# Side-chain changes in a nanobody directed at an acylphosphatase

The site on this alphaproteobacterial acylphosphatase posed a problem of mixed chemistry. A helix and its neighboring strands placed a tryptophan and a leucine among arginines and acidic residues, so a binder had to cover nonpolar surface while accommodating charges of both signs.

Target sequence: MSDEKSVSVQITGRVQGVWYRGWTRAEAQKLGLRGWVRNERDGSVSAVLCGPAAQVDEMLRRMWQGPGGARVDTIETQPGAPVEDAGFEVRR

Starting nanobody (VHH) sequence: QVQLQESGGGLVQAGGSLRLSCAVSGISLSGYIMYWYRQAPGKQRELVAIINKNGGTWYADSAKGRFTISRDNTKNTVYLQMDNLKPEDTAVYYCNAGRGSLDYWGQGTQVTVSS

Computed backbone of the complex, before any changes:
Amino acid sequence: MSDEKSVSVQITGRVQGVWYRGWTRAEAQKLGLRGWVRNERDGSVSAVLCGPAAQVDEMLRRMWQGPGGARVDTIETQPGAPVEDAGFEVRR
Amino acid sequence: QVQLQESGGGLVQAGGSLRLSCAVSGISLSGYIMYWYRQAPGKQRELVAIINKNGGTWYADSAKGRFTISRDNTKNTVYLQMDNLKPEDTAVYYCNAGRGSLDYWGQGTQVTVSS
């Protein structure tokens, strides 16, 4: 029986203007996760990852590495509200 | 060939401390993000802590405030200091090295916390 979890994520570094959001959605879709990713005005990226705990953990592992143009300096996480809507979206 | 070898596990009373080590050969740690996972009996493996190449860290909620990941690139070794241990920390602990698609795992070390 898989455990479900929802995680609110804040990512800092060179993470805007480097395809980080599009890459994030693609990886999350491969893992079957629900949630979203968004650029923040302060230059960070925020996301919510919702799904089986093992897949959320794998997504966090990938997000530290990021796409080739990104440099991830920090990721902060906290429990998030469940996301019921299917799919993973890039938000404005 | 790449090898990751965990050590430092064992039996400890609740409230106690253990320091896990992950000795790495065949690669230089300086190019890798290092991870600790654990797997309790009957449960799926879960991510516990991350340390990136520049020393930035992340901890799962269950570990935050009690565990500290660190790396010593001159000894090619990663550590997990575990303080204030609880019975629910009982698991096999694995270290993992990642860079892009490269992915190396250790064999694990058993940690058992008795109440």

All structures and binding outcomes were computational predictions, not experimental measurements. Residues were numbered sequentially along each chain, not by an antibody scheme.

Initially, binder Ile33, Ile50, Asn52 and Trp58 surrounded target Trp64, while binder Tyr35, Asn96 and Asp103 engaged target Arg61. At each step, a script changed the parent, meaning the best design so far.

## Step 1: Y35D

With Y35D in CDR1, the modeled interface was likely worse than the parent's, and the change was dropped. Binder Tyr35 had rested against target Arg61 and hydrogen-bonded to its backbone and to target Gln65. Aspartate lost both bonds but formed a salt bridge with Arg61, which also gained contact with binder Tyr37. The charge pair apparently could not replace the tyrosine's reach.

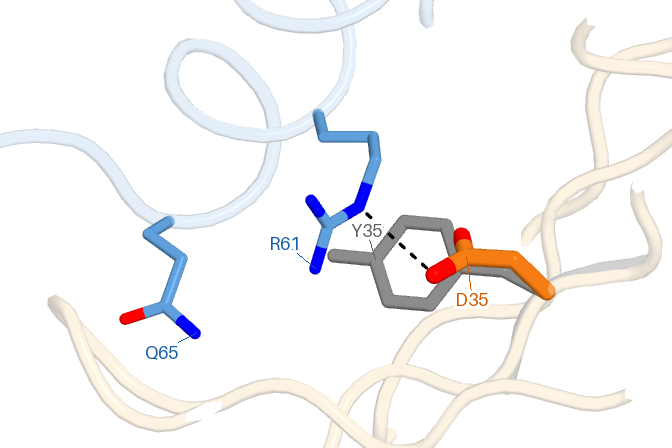
Y35D beside target Arg61 and Gln65, with the old side chain gray, the new one orange and target residues blue. Throughout, dashed lines are the polar contacts of just the one model drawn; the description keeps to bonds found in a majority of the models.

## Step 2: Y35H

According to the prediction, Y35H made the binder worse at holding the target, so tyrosine stayed. Histidine still lay against target Arg61 but made neither hydrogen bond. Like aspartate, it was probably too short to stand in for the phenolic hydroxyl.

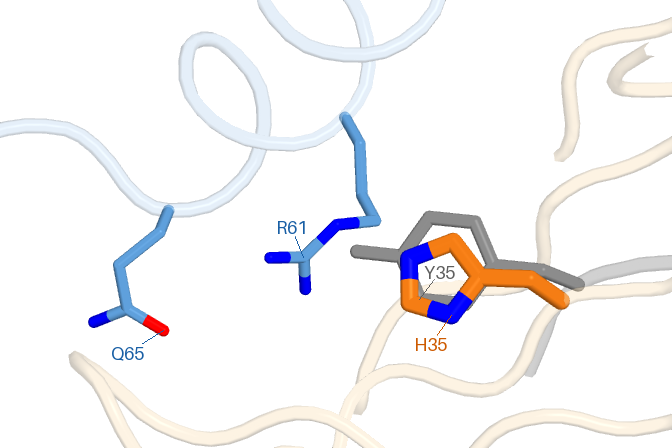
Y35H with target Arg61 and Gln65.

## Step 3: G56R and A97V

If tested, G56R in CDR2 with A97V in CDR3 would be expected to fall far behind the parent, and neither was kept. Binder Gly56 had grazed target Trp64, whereas arginine lay against target Asp73 and Thr74. Binder position 97 remained at the fringe of target Arg61. These contacts did not explain the loss or show which change caused it.

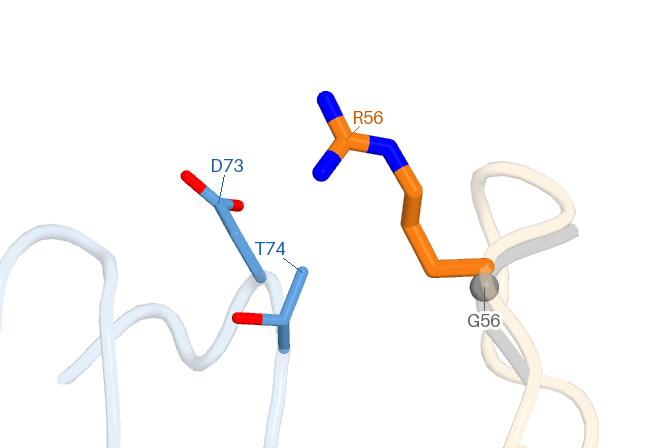
G56R with target Asp73 and Thr74.

## Step 4: N54R

N54R in CDR2 improved predicted binding and was carried forward. Binder Asn54 had made no persistent contact. Arginine reached a target strand, forming a salt bridge with Asp73, hydrogen-bonding to the Val72 backbone and lying alongside Arg71. In this parent, those gains seemingly outweighed repulsion between the two arginines.

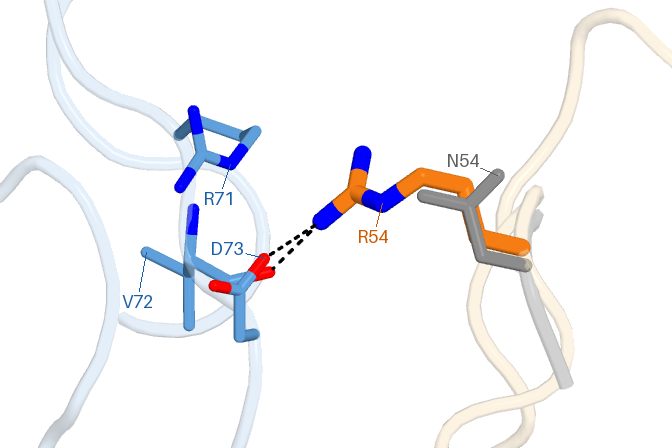
N54R with target Arg71, Val72 and Asp73.

## Step 5: G56N and T57V

With G56N and T57V in CDR2, the computed interface was likely better than the parent's, and both were kept. Binder Asn56 settled against target Trp64 and Asp73, which glycine had only brushed, while binder position 57 stayed marginal to Trp64. A small amide plausibly suited this boundary between aromatic and acidic surface, although the two changes were not separated.

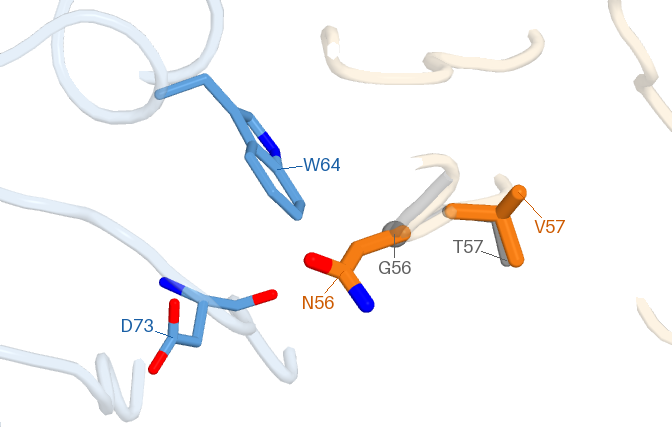
G56N and T57V with target Trp64 and Asp73.

## Step 6: G98F

G98F in CDR3 was predicted to make the binder better at holding the target, and it entered the parent. Glycine had scarcely reached target Arg61 and Gln65, whereas phenylalanine packed against target Arg61 and Arg62. Binder Tyr37 also met Arg61, although binder Tyr35 lost its hydrogen bond to Gln65. Aromatic rings can lie favorably against both the aliphatic chain and the guanidinium group of arginine, which may explain the gain.

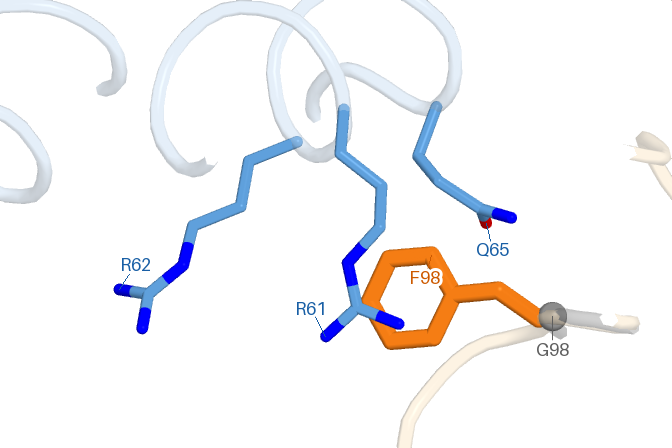
G98F with target Arg61, Arg62 and Gln65.

## Step 7: F98R

In a test, F98R would be expected to trail the parent by a wide margin, so it was discarded. Binder Arg98 formed a salt bridge with target Glu58 and still touched target Arg61, but no longer packed against target Arg62. Losing the ring and placing a positive charge near both arginines probably cost more than the bridge returned.

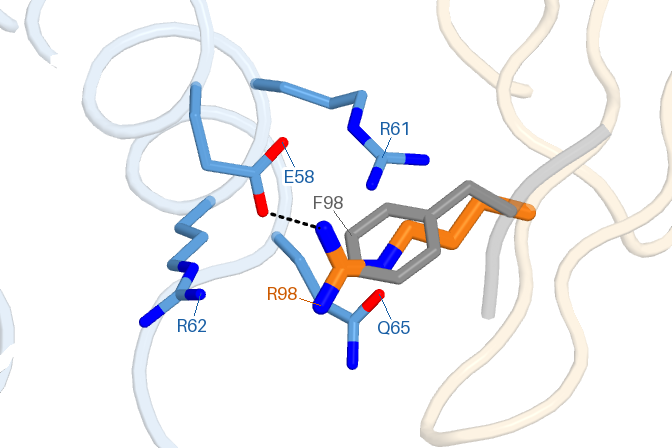
F98R with target Glu58, Arg61, Arg62 and Gln65.

## Step 8: F98A

F98A greatly reduced predicted binding and was not retained. Alanine only skimmed target Arg61 and Gln65, and binder Tyr37 lost its contact with Arg61. Because alanine added no charge, the result suggested that the ring's packing on the target arginines mattered in itself.

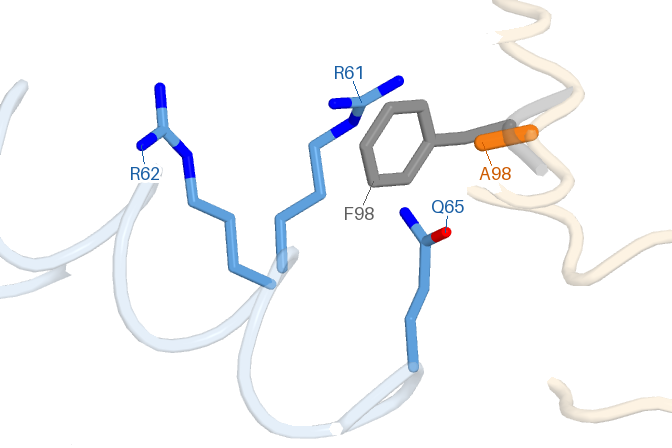
F98A with target Arg61, Arg62 and Gln65.

## Step 9: R54N

With the reversion R54N, the modeled interface was likely equal to that of the parent, which kept Arg54. Asparagine gave up the contacts with target Arg71, Val72 and Asp73. Packing also lapsed between binder Ile33 and target Gln65, and between binder Asn56 and target Trp64. These losses did not explain the neutral result. The changes accepted since step 4 may have made the arginine dispensable.

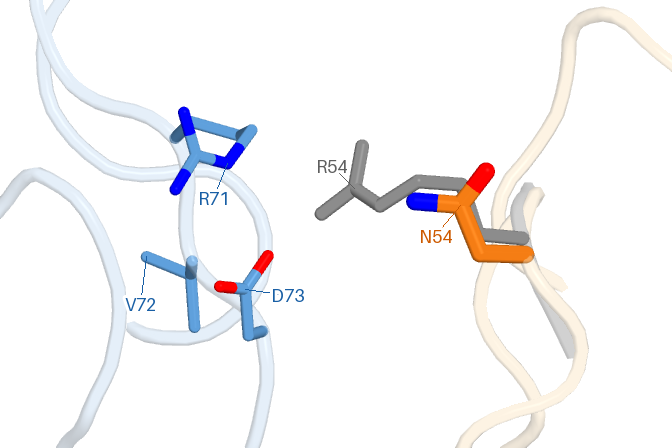
R54N with target Arg71, Val72 and Asp73.

## Step 10: W58R

According to the prediction, W58R in CDR2 left the binder far worse at holding the target, and it was rejected. Binder Trp58 had covered target Leu60, Trp64 and Thr77 and hydrogen-bonded to Thr77. The arginine variant could not be placed reliably, so its contacts were unknown. A flexible, charged side chain presumably made a poor substitute for the ring on this largely nonpolar patch.

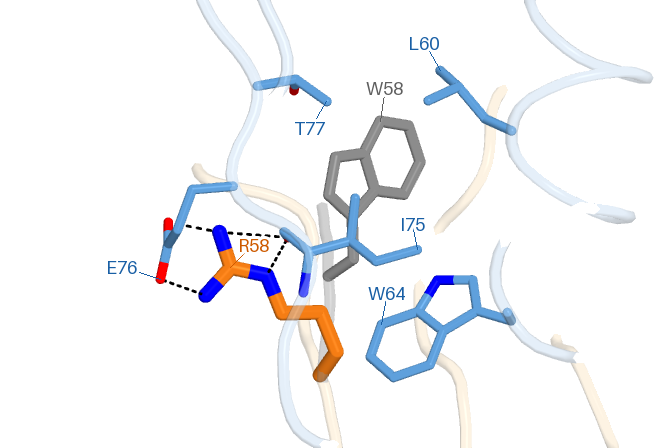
W58R with target Leu60, Trp64 and Thr77.

## Step 11: W58I

If tested, W58I would be expected to come out far behind the parent, so tryptophan remained. Again, no dependable binding arrangement emerged. Hydrophobicity alone therefore seemed insufficient, and both replacements pointed to a need for the broad indole ring, its hydrogen bond to target Thr77, or both.

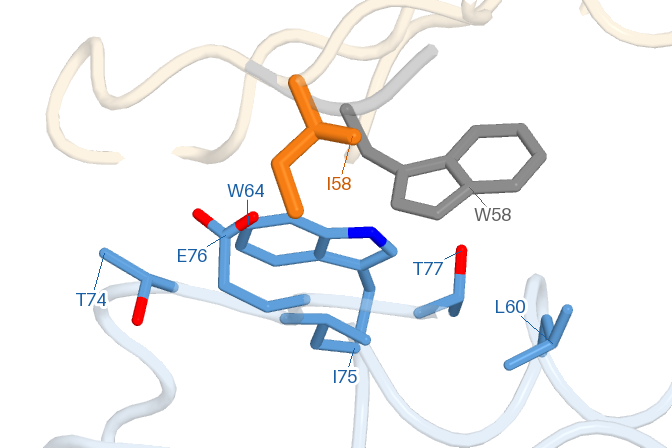
W58I with target Leu60, Trp64 and Thr77.

## Step 12: G55S and F98A

Together, G55S in CDR2 and F98A sharply reduced predicted binding, and the parent stood. Binder position 55 had no stable contact as either residue. Alanine again gave up the ring's packing on target Arg61 and Arg62, and binder Tyr37 disengaged from Arg61. Given step 8, F98A was probably sufficient to explain the decline.

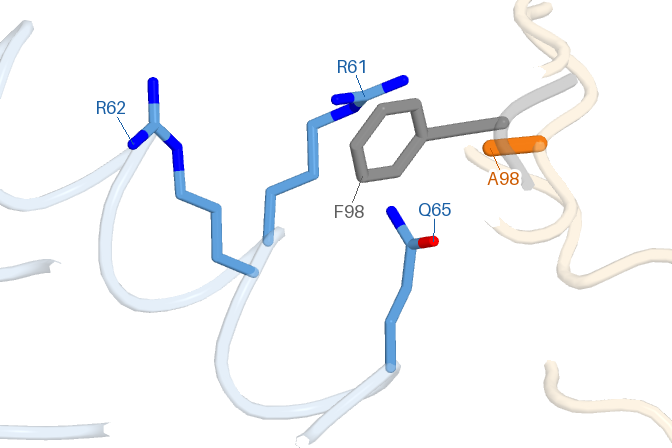
F98A with target Arg61, Arg62 and Gln65.

## Step 13: R99H

The computed interface for R99H in CDR3 was likely on a par with the parent's, and the change was not adopted. Both side chains made only glancing contact with target Gln65, consistent with a peripheral role. Binder Asn56 lost its packing on target Trp64 without evident cost.

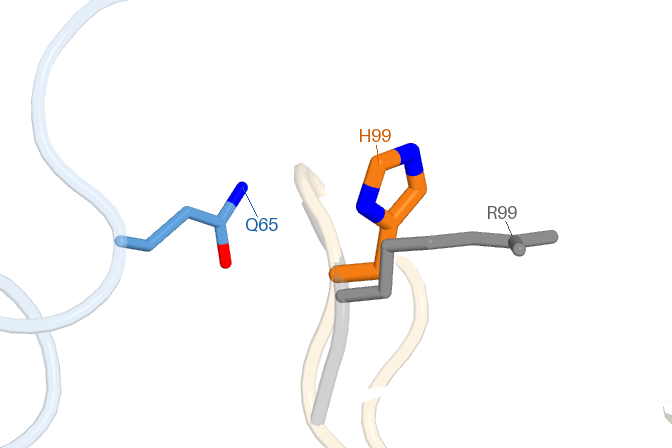
R99H with target Gln65.

## Step 14: F98W and G100L

F98W with G100L, both in CDR3, was predicted to weaken the binder's hold on the target, and the pair was dropped. Binder Trp98 preserved packing on target Arg61 and Arg62 and extended it to Gln65, which binder position 100 hardly touched before or after. The added contact did not explain the decline, and neither change could be singled out.

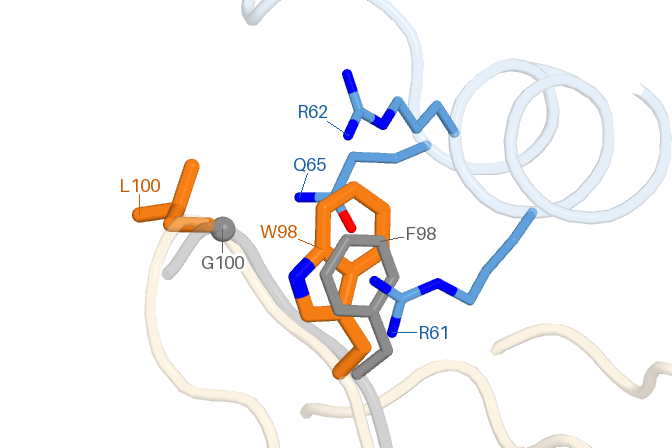
F98W and G100L with target Arg61, Arg62 and Gln65.

## Step 15: R54Q and F98W

In a test, R54Q with F98W would be expected to finish behind the parent, so neither was kept. Binder Gln54 lost the arginine's strand interactions, retaining only a faint contact with target Val72. Binder Trp98 again covered target Arg61, Arg62 and Gln65, and its backbone hydrogen-bonded to Gln65. Since removing Arg54 had been neutral in step 9, tryptophan was the more plausible cause, although it was never tried alone.

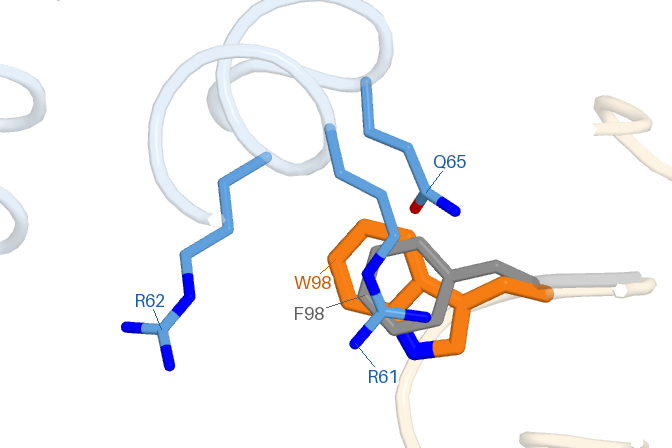
F98W with target Arg61, Arg62 and Gln65.

## Step 16: S28T and F98R

S28T in CDR1 combined with F98R greatly lowered predicted binding, and both were discarded. Binder position 28 made no lasting contact in either form. Binder Arg98 again paired with target Glu58 while sitting near the like charges of target Arg61 and Arg62. As step 7 indicated, F98R alone could account for the loss.

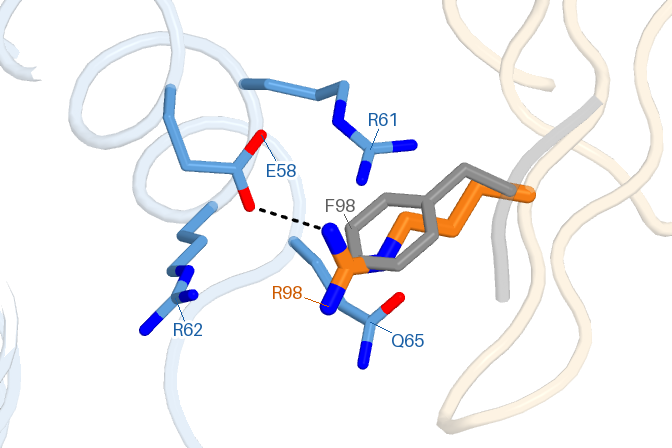
F98R with target Glu58, Arg61, Arg62 and Gln65.

## The design with N54R, G56N, T57V and G98F

The best design overall arose at step 6. It was predicted to bind far better than the starting nanobody, and its interface was modeled with confidence.

Final sequence: QVQLQESGGGLVQAGGSLRLSCAVSGISLSGYIMYWYRQAPGKQRELVAIINKRGNVWYADSAKGRFTISRDNTKNTVYLQMDNLKPEDTAVYYCNAFRGSLDYWGQGTQVTVSS

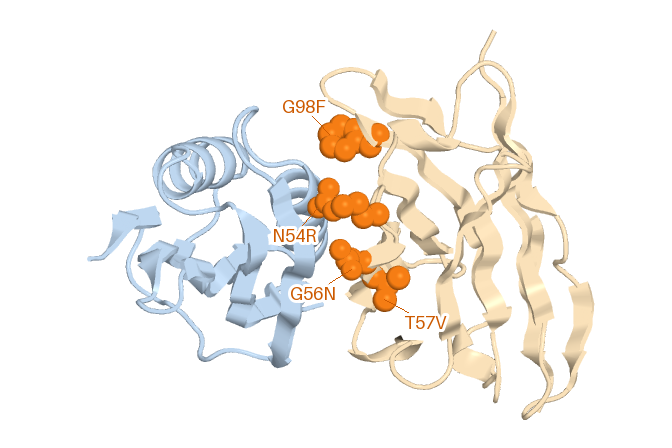
The final complex, with the target pale blue, the binder pale orange and the side chains that differ from the start as orange spheres.

## What the predictions favored

The predictions favored aromatic binder residues at the main contacts: Trp58 across target Leu60, Trp64 and Thr77, Phe98 against target Arg61 and Arg62, and Tyr35 reaching the Arg61 backbone. Binder Ile33, Ile50 and Asn52 on target Trp64, and binder Tyr37, Asn96 and Asp103 on target Arg61, accompanied them but were never varied.

Near target Val72 and Asp73, the models favored polar binder side chains: Asn56, introduced together with Val57, and Arg54, which helped initially but later appeared dispensable.

They argued against shortening binder Tyr35, replacing Trp58 with a charged or aliphatic residue, and putting a small or positive side chain at position 98, where tryptophan was also doubtful. At binder positions 35 and 98, a new salt bridge did not compensate for a lost aromatic ring.